Side-chain substitutions in a minibinder for a NADAR domain protein

The target was a NADAR domain-containing protein from Pinctada imbricata.

Target sequence: MAMCTTKGNTSSDVNEQYEFFWSSDSPFSQWYFADMTIDGLTFNCAEQYMMYKKAVLMGDDNIASQILEERNPRAQKYLGRRVQNWNQLLWDKHCIDIVKKGNLEKFKQNKYLRRKLMSTFPKTLVEASPYDSIWGIGLHKSDKRAQHKQFWRGTNFLGYILTDIRNYLFAQETD

Starting binder sequence: MSDEDIRALIFILVRARKKSKTEEKKKELIKEAKKLVEKITDPFLYSIGMKVVNQKEETDEAEKQ

Predicted structure:
Amino acid sequence: MAMCTTKGNTSSDVNEQYEFFWSSDSPFSQWYFADMTIDGLTFNCAEQYMMYKKAVLMGDDNIASQILEERNPRAQKYLGRRVQNWNQLLWDKHCIDIVKKGNLEKFKQNKYLRRKLMSTFPKTLVEASPYDSIWGIGLHKSDKRAQHKQFWRGTNFLGYILTDIRNYLFAQETD
Amino acid sequence: MSDEDIRALIFILVRARKKSKTEEKKKELIKEAKKLVEKITDPFLYSIGMKVVNQKEETDEAEKQ
């Protein structure tokens, strides 16, 4: 919920540093293989969970079942594109929570990945995808504009979700 | 309005802005989005929303390529 209680830390806003990622080889990618168990089901990457929940949300049980059996992230994504009874408003209402849950469990259940995530502190994680303006910034990391968030062409929802998860898990480790 | 409703509206506005044919419509969508973002109580979503609505689009002037 609120990782920052009342008076958020503002010191990082002036000299914010970025940890860019995009490649499926990156531990922060939705396609990176990592086993996670959520609600009694095992997923092999965050993409599989995301596509599964997409199908369930739309009531497409046939595609949801196919996604659970599919181990290739590219094929999981293609199955997600075939979800029947698509309702964009419904997806938009829930997609951030779905992506947060999948990534939270990915890093919570995989200690080596959690340590990689922790090692990015205090940088802001940034998905430097030239093709994704919704979840990333719409720019490759080699584009000079990626260094200046006022020029980003996307929201960086995934990057901010991962940054928020990092900070949340740090607090949980001290408990 | 719930946080879920606000999240959906942000996505709708991002998509609508990219599809808009005129600068007048883009400005109208940005103005409407700013009003919604100012009502967000979740600090994380507020920060992202402010980033999106205050973002200078480089393609505004160079719209035709």
């Amino acid at each position: 919920m609120a990782m920052c209680t009342t008076k958020g830390n503002t010191s990082s806003d002036v000299n914010e540093q970025y940890e860019f990622f995009w490649s499926s080889d990156s531990p922060f990618s939705q396609w990176y293989f990592a086993d996670m168990t959520i609600d009694g089901l095992t997923f092999n990457c965050a993409e599989q969970y995301m596509m599964y929940k997409k199908a369930v949300l739309m009531g497409d049980d046939n595609i949801a079942s196919q996604i659970l059996e599919e181990r290739n992230p590219r094929a999981q994504k293609y199955l997600g594109r075939r979800v029947q009874n698509w309702n964009q408003l419904l997806w938009d209402k829930h997609c951030i929570d779905i992506v947060k849950k999948g990534n939270l469990e990915k890093f919570k259940q995989n200690k080596y990945l959690r340590r990689k995530l922790m090692s990015t502190f205090p940088k802001t994680l940034v998905e430097a995808s030239p093709y994704d303006s919704i979840w990333g910034i719409g720019l490759h990391k080699s584009d000079k504009r990626a260094q200046h968030k006022q020029f980003w062409r996307g929201t960086n929802f995934l990057g901010y979700i991962l940054t928020d998860i990092r900070n949340y898990l740090f607090a949980q480790e001290t408990d | 309005m719930s946080d879920e409703d606000i999240r959906a509206l942000i996505f709708i506005l991002v998509r609508a802005r990219k599809k808009s044919k005129t600068e007048e419509k883009k400005k109208e969508l940005i103005k409407e989005a700013k009003k919604l973002v100012e009502k967000i109580t979740d600090p994380f979503l507020y920060s992202i929303g402010m980033k999106v609505v205050n973002q200078k689009e480089e393609t505004d002037e160079a719209e035709k390529q």

All structures and binding outcomes described here were computed, and none was tested by experiment.

The first trial made one change to the binder, p.Glu4Pro, and the predicted outcome was a large improvement in binding. The starting design had no reliably modelled position on the target, whereas the variant docked with Pro4, in its first helix, against target Lys93. Proline is well tolerated near the start of a helix, and losing a negative charge may have eased the approach to target Asp97, although there were no earlier contacts for comparison. This variant became the reference, the best design so far.

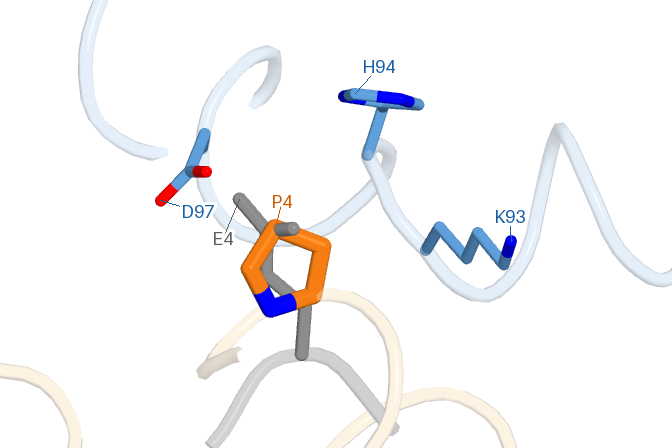
The p.Glu4Pro substitution, with the old side chain in gray, the new one in orange, and target residues Lys93, His94 and Asp97 in blue. Dashes in these pictures mark polar contacts in a single prediction; the description keeps to bonds found in a majority of the models.

The expected effect of p.Pro4Tyr on affinity was beneficial. Proline had touched only target Lys93, while the larger tyrosine reached target His94 as well. Binder Arg7 also came to rest on Lys93, and binder Thr59 lost its packing on target Gln150. Broader coverage of this target helix may have accounted for the gain, and Tyr4 was carried forward.

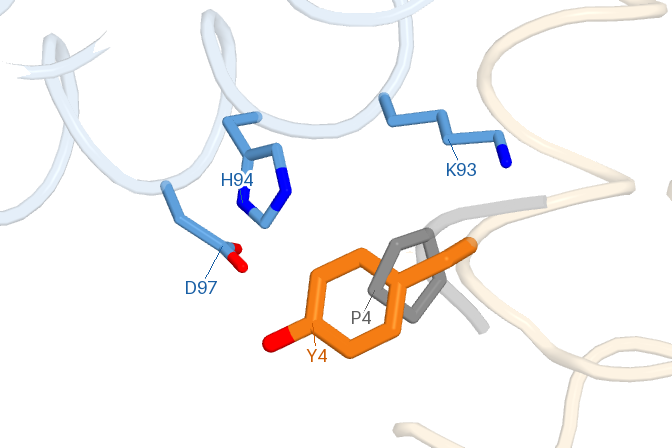
The p.Pro4Tyr substitution beside target Lys93, His94 and Asp97.

For p.Lys51His, the predicted result against the reference was a large loss. Lys51, in the binder's third helix, had lain on target Tyr160 and formed a salt bridge with target Asp164. In the variant the binder shifted, and His51 met target Lys149 and Trp152 instead. Binder Phe44 left target Lys100 and Ile165 for Tyr160, and new contacts from binder Ile10 and Lys56 did not compensate. Losing the link to Asp164 may have helped unseat the helix. Lys51 was retained.

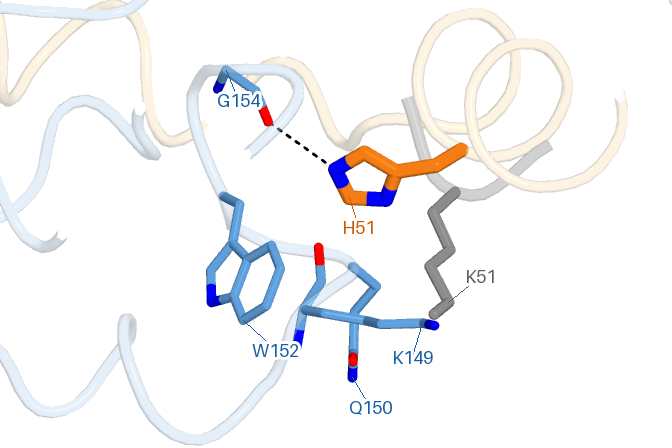
The p.Lys51His substitution near target Lys149, Gln150, Trp152 and Gly154, with the old binder superimposed on the new pose.

The next trial introduced p.Lys56Leu, and modelled binding improved. This third-helix lysine had formed a hydrogen bond to the backbone of target Trp152, whereas leucine packed against target Thr155. Binder Gln55 moved its hydrogen bond from the backbone of Thr155 to that of target Gly154, and binder Ala8 and Ile48 gained contact with target Lys93 and Asp164, respectively. A nonpolar side chain on this target loop apparently let both binder helices settle more closely. Leu56 entered the reference.

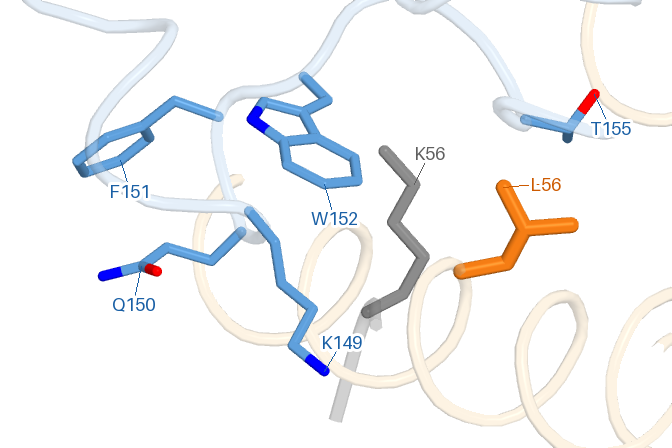
The p.Lys56Leu substitution with target Lys149, Gln150, Phe151, Trp152 and Thr155.

The computed effect of p.Leu45Tyr + p.Ser47Gln + p.Ala62Glu, all in the third helix, was strongly detrimental. Tyr45 kept the leucine's contact with target Ile96 and added a hydrogen bond to target Asp97. However, Gln47 only grazed target Asp164, to which serine had been hydrogen bonded, and Glu62 kept target Gln150 but lost Phe151. Among other changes, binder Phe44 parted from target Ile165. Three larger side chains may have disturbed a close fit, but their effects could not be separated, and the set was discarded.

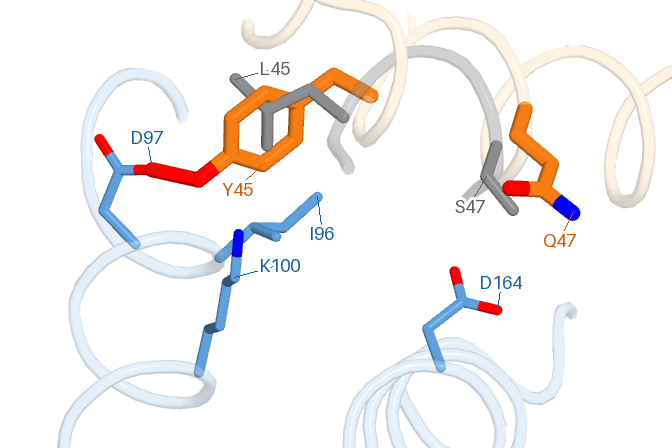
The p.Leu45Tyr and p.Ser47Gln substitutions with target Ile96, Asp97, Lys100 and Asp164.

When p.Lys51His was tried on the reference that now contained Leu56, the predicted outcome was a loss. Histidine stayed against target Tyr160 this time, but nothing replaced the lysine's salt bridge to target Asp164. Histidine is shorter than lysine and mostly uncharged at neutral pH, so the missing polar partner for the aspartate was the likely cost. The reference was unchanged.

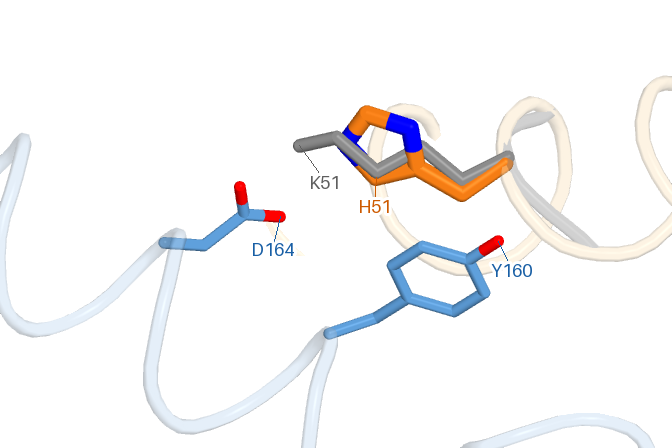
The p.Lys51His substitution beside target Tyr160 and Asp164.

Another trial changed the third helix by p.Ile48Val, and predicted binding stayed about the same. Like isoleucine, valine packed against target Phe157, Tyr160, Ile161 and Asp164. Both side chains are nonpolar and branched at the beta carbon, and this largely hydrophobic patch seemed to tolerate one carbon fewer. With no advantage to valine, Ile48 was kept.

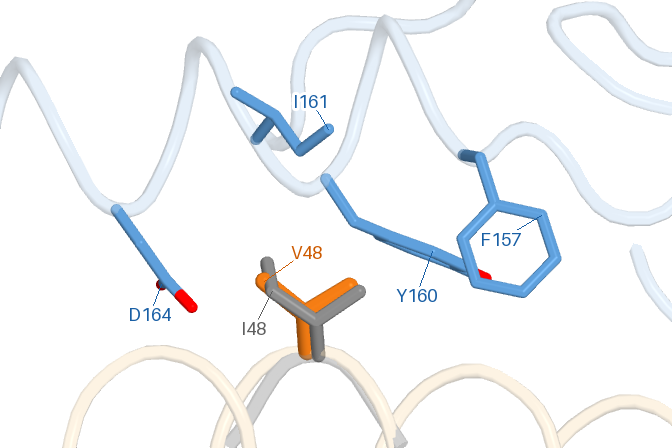
The p.Ile48Val substitution among target Phe157, Tyr160, Ile161 and Asp164.

Essentially no effect on affinity was expected from p.Thr22Ser. The position lay in a binder loop, where neither threonine nor serine made lasting contact with the target. This conservative exchange away from the interface was not adopted.

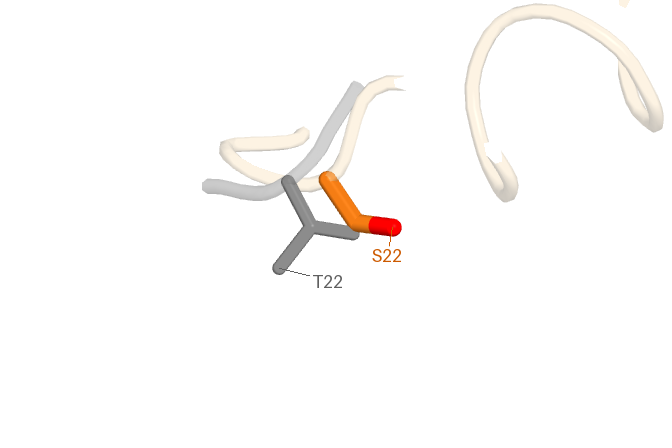
The p.Thr22Ser substitution, with no target residue near enough to be shown.

Compared with the reference, p.Ala8Leu + p.Arg15Lys + p.Phe44Leu gave a large predicted loss. The variant could no longer be placed reliably on the target. In the first helix, Ala8 had fitted against target Asp92 and Lys93, and Arg15 had formed a salt bridge with Asp92. In the third, Phe44 had spanned target Lys100, Ile161, Asp164 and Ile165. Crowding at position 8 and reduced coverage at position 44 were both plausible causes, but no single substitution could be blamed. None was carried forward.

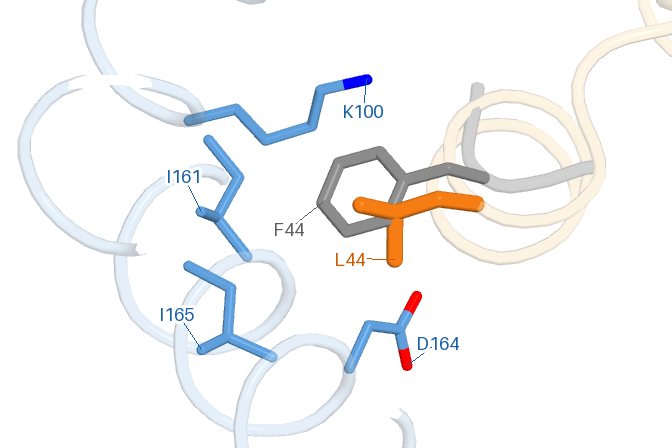
The p.Phe44Leu substitution with target Lys100, Ile161, Asp164 and Ile165.

The binder next received p.Arg7Phe + p.Arg15Lys + p.Ala62Leu, with little change in modelled binding. Arg7 had packed on target Lys93 and paired with target Asp97, whereas Phe7 lay against target Ile96 and Phe157. Lys15 preserved the salt bridge to target Asp92, which suggested that lysine there had not by itself caused the preceding loss. Leu62 retained target Gln150 and Phe151. Elsewhere, binder Tyr4 gained Asp97, binder Phe11 lost target Ile134, and binder Val14 and Gln55 lost packing on target Thr155. Gains and losses may have cancelled, and the reference stood.

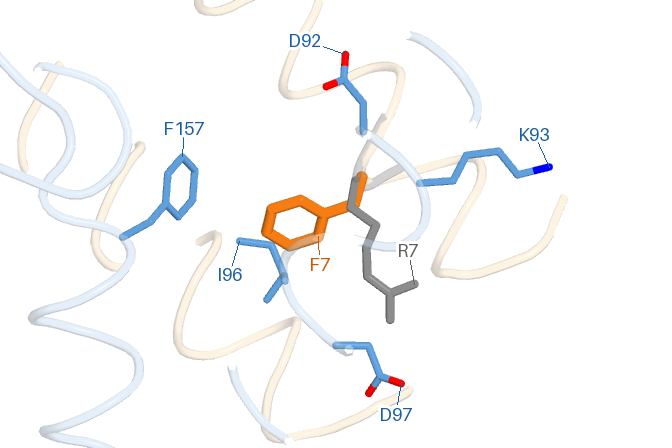
The p.Arg7Phe substitution with target Asp92, Lys93, Ile96, Asp97 and Phe157.

The predicted effect of p.Phe44Thr + p.Asn54Gly + p.Glu58Asp on affinity was severely detrimental. Thr44 formed hydrogen bonds to target Lys100 and Asp164 but lost the phenylalanine's contacts with target Ile161 and Ile165. Binder Ser47 and Lys51 both lost their polar links to Asp164, and binder Leu56 left target Thr155. Position 54 had no lasting target contact in either form, and Asp58 still touched target Gln150. Lost hydrophobic packing was a likely contributor, although glycine could also have destabilized the third helix. The combination was dropped.

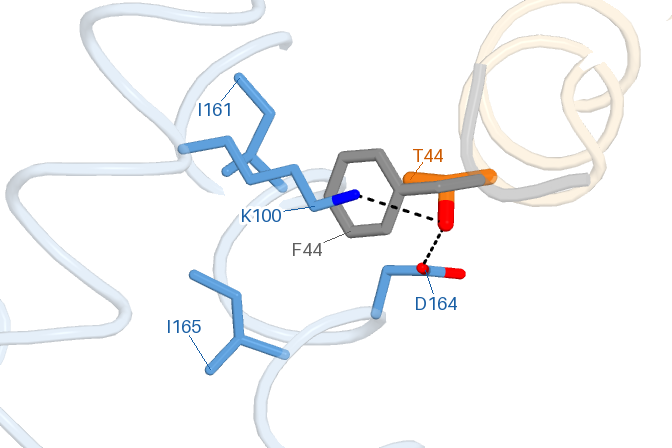
The p.Phe44Thr substitution with target Lys100, Ile161, Asp164 and Ile165.

For p.Glu58Gln, the computed comparison with the reference was roughly even. Glutamine rested on target Gln150 as glutamate had, suggesting that this third-helix contact did not depend on a negative charge. Glu58 remained.

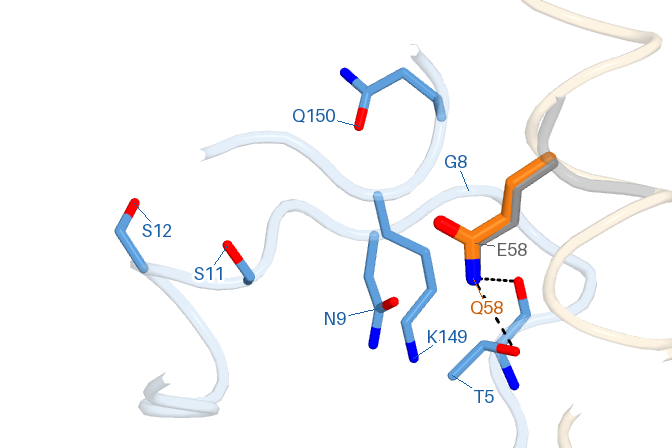
The p.Glu58Gln substitution with target Gln150, Lys149 and nearby residues from the target's N-terminal region.

A trial of p.Ala62Asn left predicted binding much as it was. Alanine, near the end of the third helix, had touched target Gln150 and Phe151, whereas asparagine made no persistent contact. The hydrogen bond from binder Thr59 to the Gln150 backbone also disappeared. These peripheral interactions apparently contributed little, and the substitution was not kept.

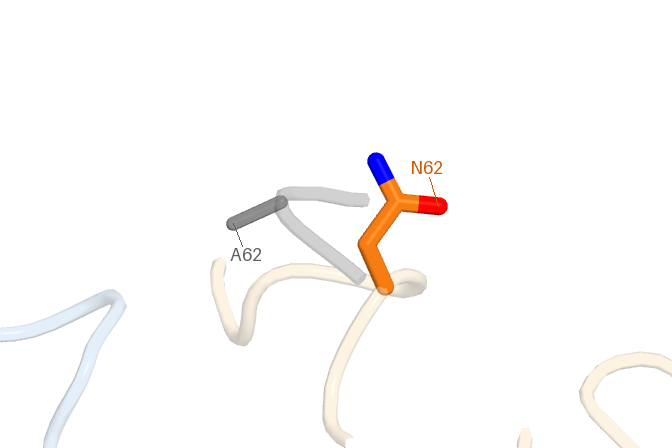
The p.Ala62Asn substitution, with the old binder superimposed on the new pose and no target residue near enough to be shown.

The expected effect of p.Tyr4Pro + p.Arg7Val + p.Lys18Gln, all in the first helix, was beneficial. Proline now touched both target Lys93 and His94, as tyrosine had. Val7 gave up the arginine's contact with Lys93 and its salt bridge to target Asp97, and packed on target Ile96. Lys18 had formed a hydrogen bond to target Ser133, and Gln18 bonded to that residue's backbone. Proline had earlier ranked below tyrosine, so its value may have depended on its neighbors, though credit belonged only to the set. All three substitutions entered the reference.

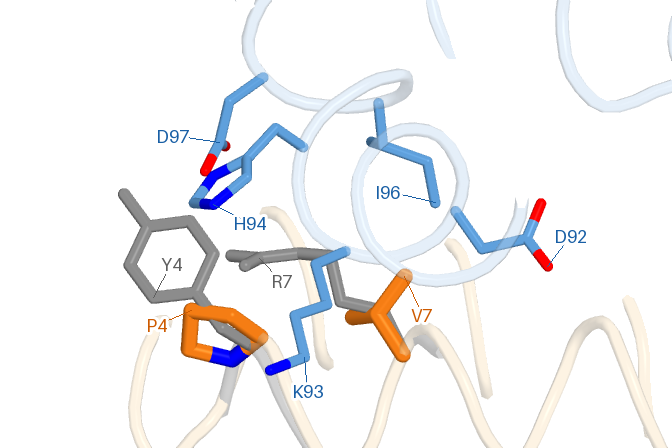
The p.Arg7Val and p.Tyr4Pro substitutions with target Asp92, Lys93, His94, Ile96 and Asp97.

Against this new reference, p.Ile48Val produced neither a clear gain nor a clear loss in predicted binding. Valine kept target Phe157, Tyr160 and Ile161 but no longer reached Asp164, and binder Ala62 lost target Phe151. The hydrophobic contacts common to both valine trials appeared to be the ones that mattered. Ile48 again stayed.

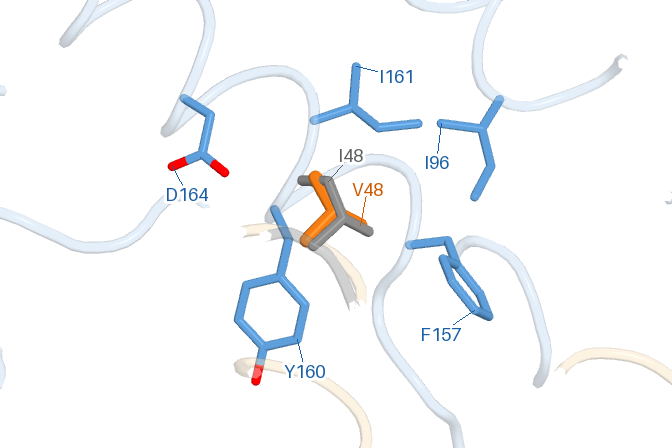
The p.Ile48Val substitution with target Ile96, Phe157, Tyr160, Ile161 and Asp164.

The same reference was altered by p.Lys51His, and modelled binding was essentially unchanged. Histidine packed on target Tyr160 and now formed a hydrogen bond to target Asp164 in place of the salt bridge, while binder Ala62 lost target Phe151. In both earlier histidine trials, the predicted loss had coincided with the absence of such a bond. A polar link to Asp164 therefore seemed more important than a full positive charge. Lys51 was retained.

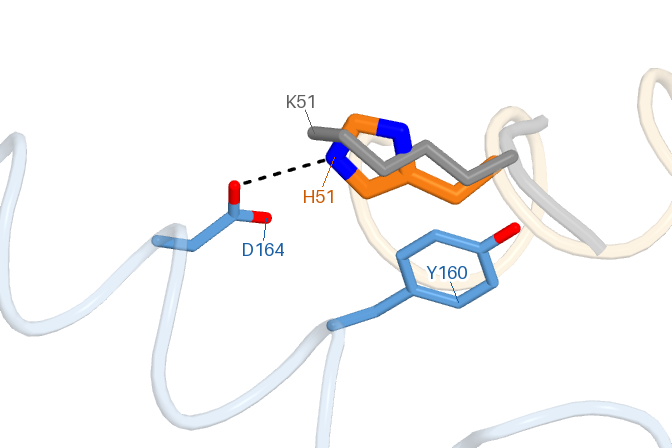
The p.Lys51His substitution beside target Tyr160 and Asp164.

The best design overall carried p.Glu4Pro + p.Arg7Val + p.Lys18Gln + p.Lys56Leu. It was predicted to bind far better than the starting design, and its interface was modelled with confidence.

Final binder sequence: MSDPDIVALIFILVRARQKSKTEEKKKELIKEAKKLVEKITDPFLYSIGMKVVNQLEETDEAEKQ

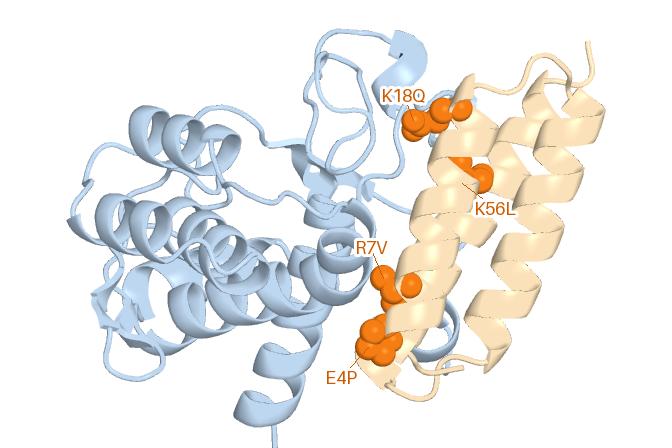
The complete final complex, with the target in pale blue, the binder in pale orange, and side chains that differ from the start as orange spheres.

For this target, the predictions favored a nonpolar center supplied by the binder's first and third helices. Binder Phe11 covered target Cys95, Ile96, Ile134 and Phe157, with Val7 and Leu45 also on Ile96 and Val52 on Phe157 and Tyr160, although positions 11 and 52 were never varied. Binder position 48 accepted either isoleucine or valine against target Phe157, Tyr160 and Ile161. The better designs kept phenylalanine at 44 over target Ile161 and Ile165, and leucine at 56 on target Thr155. At binder position 4, beside target Lys93 and His94, uncharged proline or tyrosine was preferred to glutamate.

Around this center, the predictions favored polar partners for two target aspartates: binder Arg15, or lysine there, for Asp92, and binder Ser47 and Lys51 for Asp164. Histidine at 51 sufficed only when it bonded to Asp164. The best design also paired binder Asp5 with target Lys93 and used Gln18 and Gln55 to bond to the backbone of target loops, while binder positions 22, 58 and 62 tolerated modest changes. The changes to avoid, according to the models, were those that broke the polar links to Asp164 and, on the weaker evidence of combined substitutions, those that shrank Phe44, enlarged Ala8, Leu45 or Ser47, or put glycine in the third helix.